The target is a DUF3775 domain-containing protein from Gammaproteobacteria.

Target sequence: MDRAESLRQIISFGQYREEAFDSLFNNPTDPESESVIASVEMLHAVLQKFIQGTISTDDLEEWAMFVEFRDDIDHSSIEDYIYALSNPDLMGGVDKDKIIQMAKLLEHM

Starting minibinder sequence: MRRRRRRSREEKLAVAFVRYMRENNPGYVEAWLRRHGLTRLPLDDDDTPEEEAARRRFFQDAFALGRSTRKVARRLKRRVA

Folding the sequences together gives this model.
């Protein structure tokens, strides 16, 4: 699995997410690597997974931390959302109602 | 010139994480250093941009080690905030 595909599996909560982490572990980051885009559509899909109960609050925070800290993920279009989700105390904690409101905001961009 | 730069929360997290990994998985730290052609990841020296970038890269790479490592990273982030 190449690096870009691994990143996409991780940030989309894809079927091969654990294999993607293993692949990244075995293939160190290259400074010349192309960036993968974390899009508004991807964020919306991840929030829907949380709302449906498919992923936990821990999963969502871990996801946001991953997107925030990877230099090869371009999260510029969703930067404010990533900041909030990776710092849940700033939101007063994360719960279903708050994430439903966040998803509605994304739909009206 | 000798003014000590304030570390951001991200930089504090990377330092805390390197400290944790030196104590709990020194083999990975050593293997990572060899792979990147580095001799050390300094924690207490004056920080250069290169040293800070190396710690951040180490944190990014180690995030893939497993769920327990990622859980530790989240706990450390709360402590440095």
């Amino acid at each position: 699995m190449d690096r870009a595909e691994s990143l996409r599996q991780i940030i989309s909560f894809g079927q091969y997410r654990e294999e993607a982490f293993d692949s990244l572990f075995n293939n160190p980051t290259d400074p010349e690597s192309e960036s993968v885009i974390a899009s508004v559509e991807m964020l919306h899909a991840v929030l829907q997974k949380f709302i449906q109960g498919t992923i936990s609050t821990d999963d969502l925070e871990e996801w946001a931390m991953f997107v925030e800290f990877r230099d090869d993920i371009d999260h510029s279009s969703i930067e404010d959302y990533i900041y909030a989700l990776s710092n849940p105390d700033l939101m007063g904690g994360v719960d279903k109602d708050k994430i439903i409101q966040m998803a509605k905001l994304l739909e009206h961009m | 010139m000798r003014r000590r730069r304030r570390r951001s929360r991200e930089e504090k997290l990377a330092v805390a994480f390197v400290r944790y990994m030196r104590e709990n998985n020194p083999g990975y730290v050593e293997a990572w250093l060899r792979r990147h052609g580095l001799t050390r990841l300094p924690l207490d020296d004056d920080d250069t941009p290169e040293e800070e970038a190396a710690r951040r890269r180490f944190f990014q790479d180690a995030f893939a080690l497993g769920r327990s490592t990622r859980k530790v990273a989240r706990r450390l982030k709360r402590r440095v905030a």

All structures here are computer models, and every effect on binding is predicted from them rather than measured.

Problem: Q60, in the binder's third helix, hydrogen-bonds to the backbone of target F69 and rests against target F69 and R70. What does Q60M do?

Solution: Predicted affinity stays about the same, and the edit is not kept. Methionine touches both target residues but gives up the hydrogen bond, which suggests that a long, neutral side chain can manage here without it.

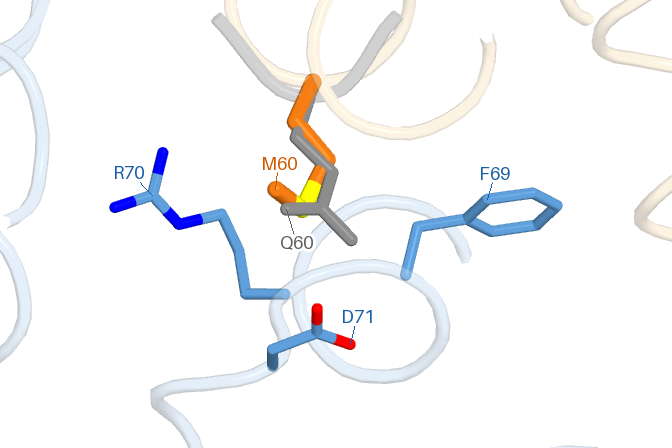
Q60M near target F69, R70 and D71, with the old side chain in gray, the new one in orange and target residues in blue. The close-ups each come from a single predicted structure, whose polar contacts are dashed; the text counts only contacts that most of the models share.

Problem: What if the same glutamine, with its bond to the target's F69 backbone, becomes lysine in Q60K?

Solution: Computed binding goes down sharply, so Q60 stays. No reliable bound arrangement emerges, leaving no contacts to inspect. One possibility is that the new positive charge is unwelcome beside target R70.

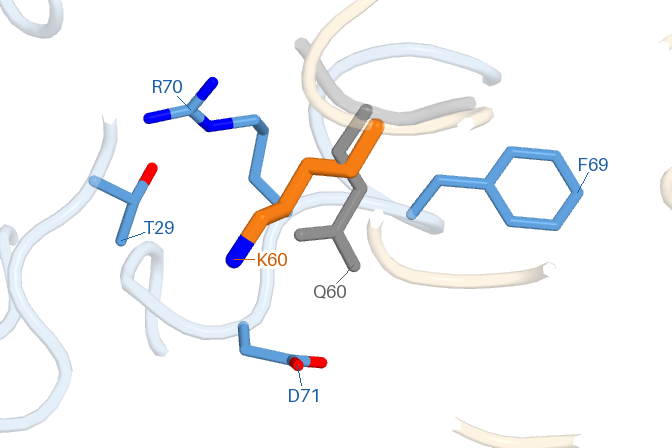
Q60K with target T29, F69, R70 and D71.

Problem: Binder E10, in the first helix, lies against target F69, while binder R67, in the fourth, only grazes target E18. How does E10D/R67P fare?

Solution: Computed binding hardly moves, and neither edit is carried forward. D10 still touches target F69, though it sits near the like charge of target E68, and P67 just brushes target E62. A few packing contacts elsewhere disappear at little apparent cost.

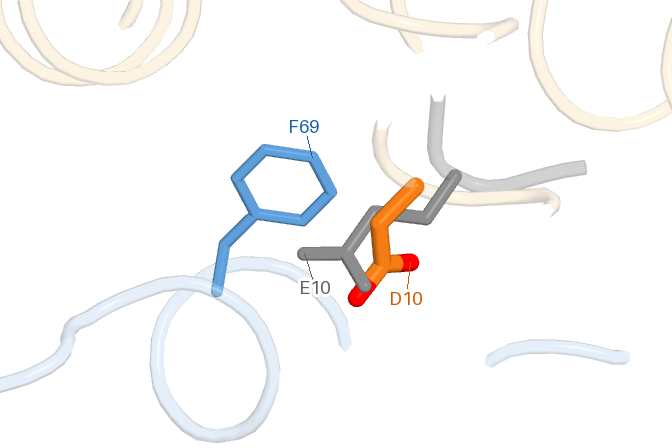
E10D beside target F69.

Problem: A64, in the binder's third helix, meets target F21, L24 and F25, and binder Q60 bonds to the target's F69 backbone. What comes of Q60N/A64M?

Solution: Predicted affinity falls, and the pair is dropped. The shorter N60 loses the hydrogen bond and scarcely reaches the target, while M64 adds contact with target F66. Lost reach at 60 or crowding at 64 could be responsible, but this trial cannot separate them.

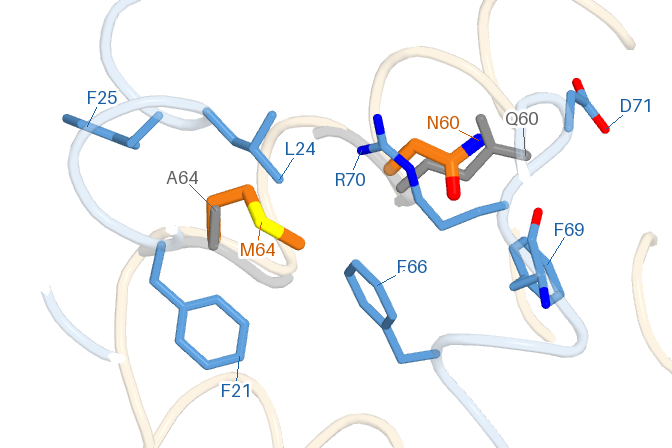
Q60N/A64M among target F21, L24, F25, F66, F69, R70 and D71.

Problem: A14, in the binder's first helix, has no consistent contact with the target. What is the effect of A14F?

Solution: Computed binding goes up, making this the best design so far. The new ring meets target F69, which also gains contact with binder K77 while losing its packing with binder Q60. The likely benefit is a fuller hydrophobic enclosure of the target's aromatic ring.

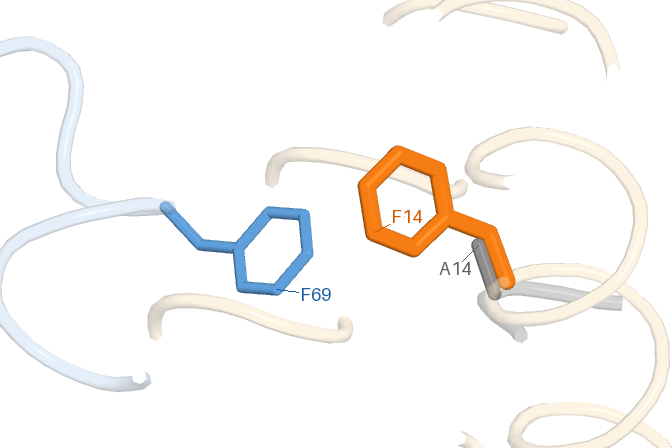
A14F beside target F69.

Problem: Binder R70, in the fourth helix, lies along target F21 and E62 and forms a salt bridge with the latter. With A14F in place, what does R70I do?

Solution: Predicted affinity falls steeply, and the arginine is retained. Isoleucine touches target F21, E62 and F66 but cannot form the salt bridge. The binder also shifts, taking its E10 and L13 off target F69, so the charge pair may help hold the whole interface in register.

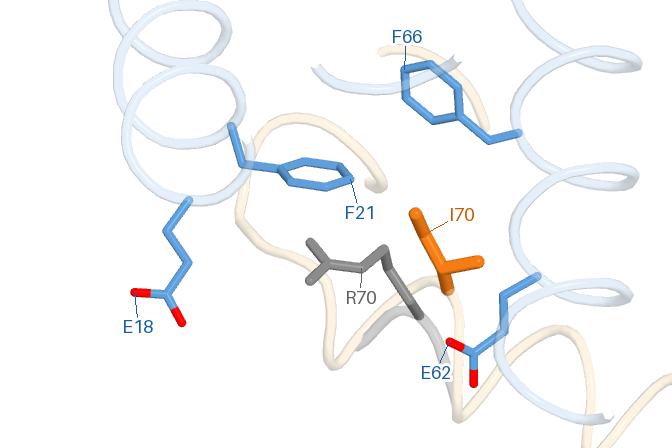
Binder edit R70I with target E18, F21, E62 and F66.

Problem: Binder A64 sits against the hydrophobic patch of target F21, L24 and F25. How does the design respond to A64V?

Solution: Predicted affinity rises, and A64V joins A14F in the best design so far. Valine touches the same residues, so its branched side chain probably fills the space more snugly. Elsewhere, binder R74 gains contact with target D58 and loses its salt bridge to target E62.

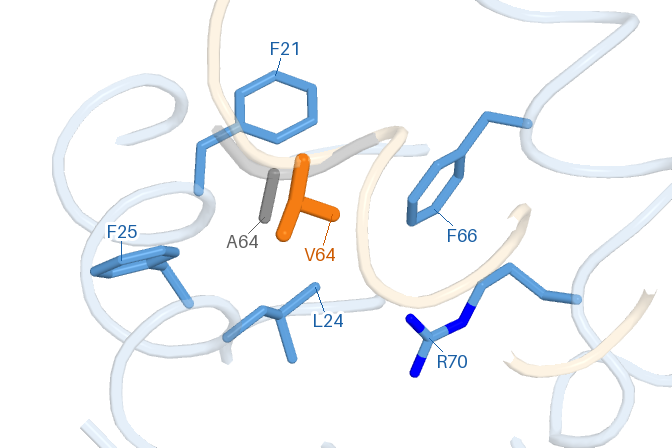
A64V with target F21, L24, F25, F66 and R70.

Problem: F59, in the binder's third helix, is among the side chains surrounding target F69. What happens with F59W?

Solution: Computed binding goes down by a wide margin, so F59 remains. The binder can no longer be placed on the target with any certainty. Tryptophan may be too bulky for this cluster, though there are no contacts to confirm it.

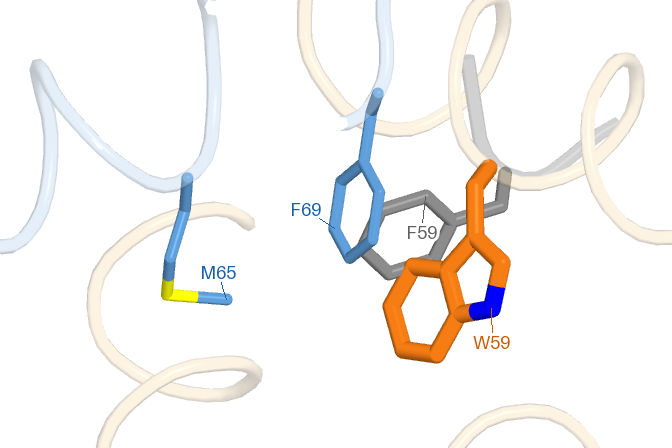
F59W near target M65 and F69.

Problem: K77, in the binder's fourth helix, touches target M65 and F69, forms a salt bridge with target E68 and hydrogen-bonds to target S86 and N87. What does K77R change?

Solution: Predicted affinity is essentially level, and the edit is set aside. Arginine preserves these interactions except for the bonding to target S86. One long, positive side chain seems able to stand in for the other.

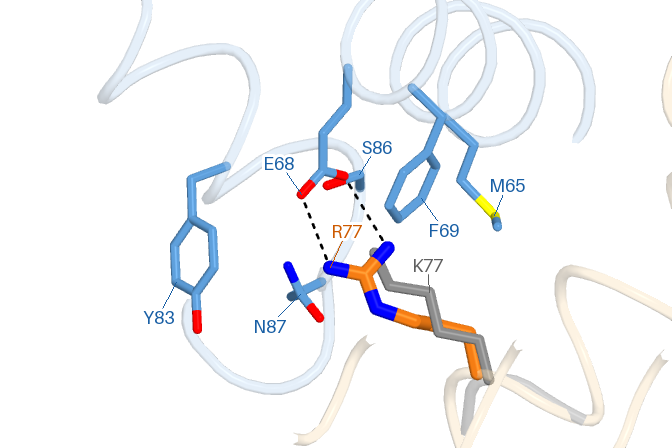
K77R with target M65, E68, F69, Y83, S86 and N87.

Problem: Binder E10 touches target F69 and lies close to target E68, which is also negative. How does E10L fare?

Solution: Computed binding goes down, and E10 stays. Leucine keeps the contact with target F69 and removes the like-charge pairing. Binder R74 regains its salt bridge to target E62, while binder K77 loses its hydrogen bond to target N87. These mixed changes do not readily explain the result.

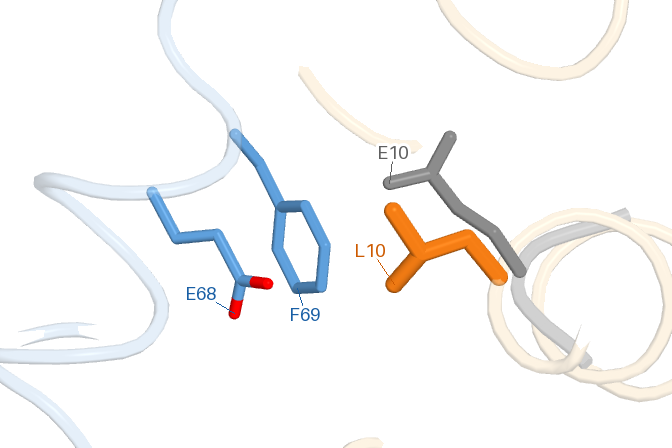
E10L beside target E68 and F69.

Problem: L65, in the binder's third helix, leans on target F25. What follows from L65T?

Solution: There is little change in predicted affinity, and leucine is retained. Threonine still reaches target F25, although binder D61 loses a hydrogen bond to target T29. This position apparently does not require a large hydrophobic side chain.

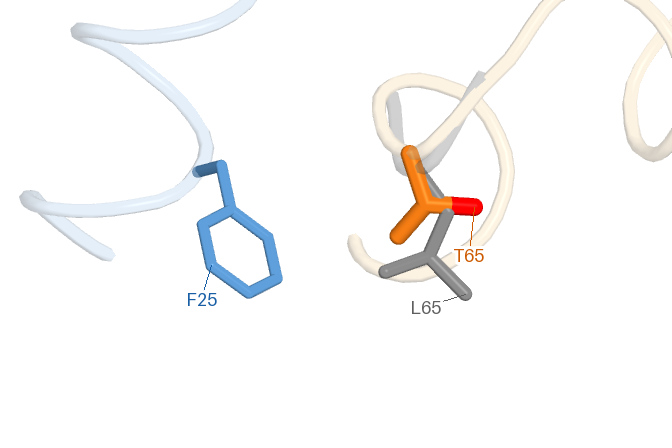
L65T beside target F25.

Problem: E30, in the binder's second helix, makes no lasting target contact, whereas binder K77 engages target M65, E68, F69, S86 and N87. What does E30A/K77H do?

Solution: Predicted affinity rises, and both edits enter the best design so far. H77 nestles against target M65, F69 and S86 and keeps the bond to the S86 backbone, without lysine's other polar links. A30 stays off the interface, and binder R67 switches its salt bridge from target D59 to target E18. A compact ring may suit position 77, but neither edit is tested alone, so the credit cannot be assigned.

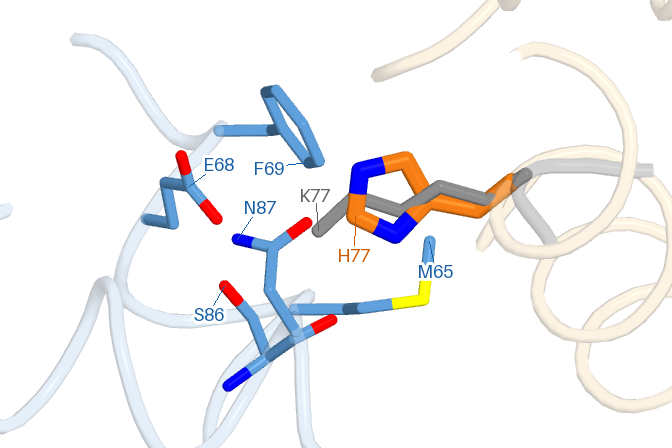
K77H with target M65, E68, F69, S86 and N87.

Problem: A73, in the binder's fourth helix, makes only glancing contact with target M65. What is the result of A73L?

Solution: Computed binding goes down, so alanine stays. Leucine engages target M65 no more closely, while binder F63 loses contact with target E62 and binder R67 loses its salt bridge to target E18. The added bulk may disturb neighboring interactions without supplying any of its own.

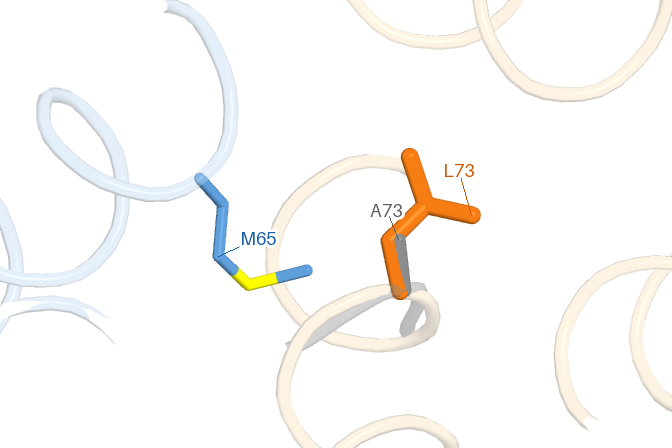
A73L near target M65.

Problem: Neither D45, in a binder loop, nor V72, in the binder's fourth helix, regularly meets the target. How does D45E/V72A turn out?

Solution: Predicted affinity holds roughly steady, and the pair is not adopted. Both new side chains also stay clear of the target, which probably accounts for the lack of effect.

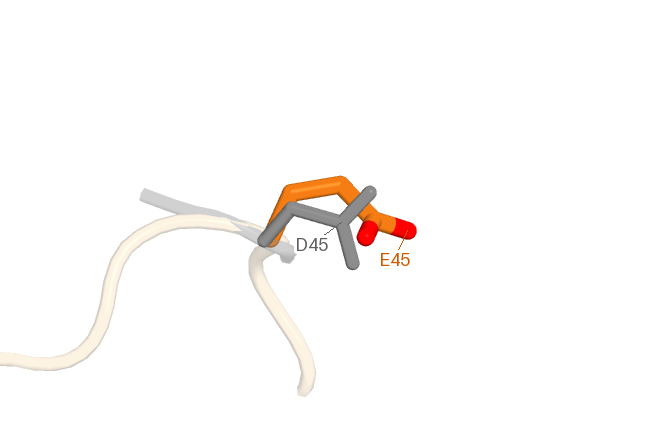
D45E, with no target residue near enough to draw.

Problem: Binder S8 lies in a loop without stable target contact, and R57, in the binder's third helix, hydrogen-bonds to the backbone of target T29. What does S8T/R57Q do?

Solution: Computed binding is much the same, so neither edit is kept. T8 stays off the interface, while Q57 touches and hydrogen-bonds to target T29. A neutral polar group appears adequate beside this target loop.

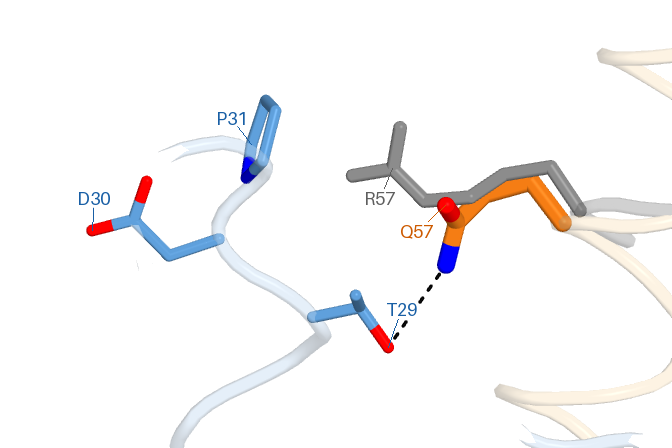
R57Q with target T29, D30 and P31.

Problem: Binder R57 bonds to the target's T29 backbone, and binder R70 touches target F21 while pairing with target E62. What happens with R57L/R70K?

Solution: Predicted affinity falls, and both arginines remain. L57 loses the hydrogen bond and only skims target T29. K70 still touches target F21 and E62 but forms no salt bridge despite its charge. That loss echoes R70I and suggests that arginine's reach and shape matter, although either edit could contribute.

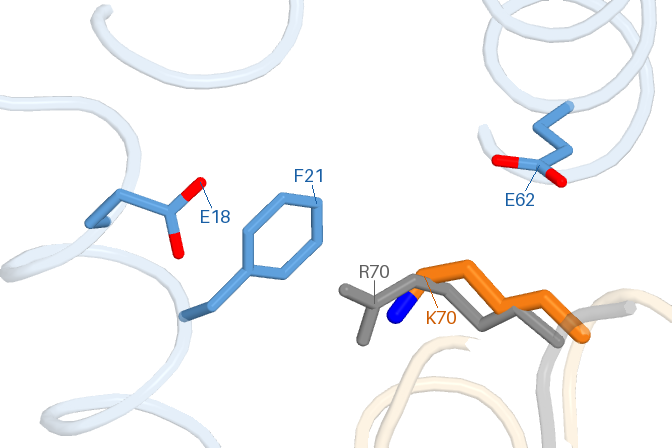
Binder edit R70K with target E18, F21 and E62.

Problem: T69, in the binder's fourth helix, has no regular partner on the target. What is the effect of T69V?

Solution: Computed binding is about unchanged, and the edit is left out. Valine finds no partner either. Binder R67 picks up a salt bridge to target D59, with no evident benefit.

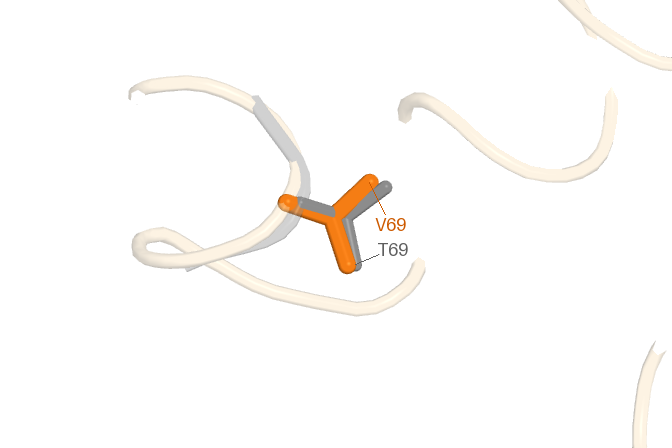
T69V, with no target residue within drawing range.

Problem: In the best design so far, binder R70 touches target F21 and pairs with target E62. Binder R74, a helical turn away, lies across target D58, E61, E62 and M65, with salt bridges to D58 and E62. How does R70H/R74H fare?

Solution: Predicted affinity falls heavily, and the edits are discarded. No dependable model of the complex results. Histidine is shorter than arginine and mostly uncharged at neutral pH, so the pair probably cannot sustain the salt bridges to this acidic surface. Each edit's share is unknown.

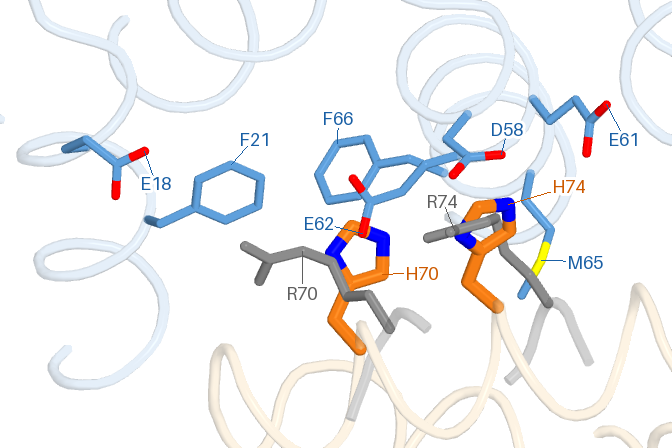
Binder edits R70H/R74H with target E18, F21, D58, E61, E62, M65 and F66.

The best design overall carries A14F/E30A/A64V/K77H. Its predicted affinity is far above that of the starting design, and its interface is modelled with confidence.

Final sequence: MRRRRRRSREEKLFVAFVRYMRENNPGYVAAWLRRHGLTRLPLDDDDTPEEEAARRRFFQDAFVLGRSTRKVARRLHRRVA

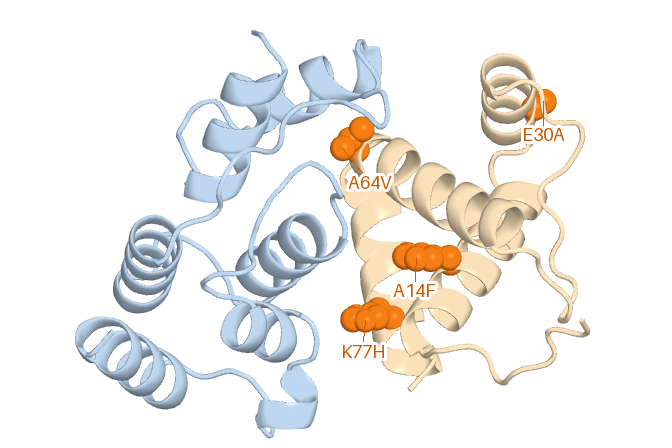
The whole final complex, with the target in pale blue, the binder in pale orange and side chains that differ from the start as orange spheres.

The predictions favor a binder that surrounds target F69 with well-fitted side chains: leucine at 13, phenylalanine at 14 and 59, and a residue at 77 that can both pack and hydrogen-bond. Histidine serves there in the best design, though its gain comes together with E30A. Binder F63 covers target M65 and F66, while valine at 64 suits the patch of target F21, L24 and F25 better than alanine does.

Against the target's acidic D58, E61 and E62, the predictions favor keeping the binder's arginines, most clearly at 70, with R74 and R78 supplying further salt bridges. Binder position 60 accepts a long, neutral side chain, and 57 seems to suit a hydrogen-bonding one. Computed binding goes down with extra bulk at 59 or 73, lysine at 60, leucine at 10, and every tested design that replaces the binder's arginine at 70.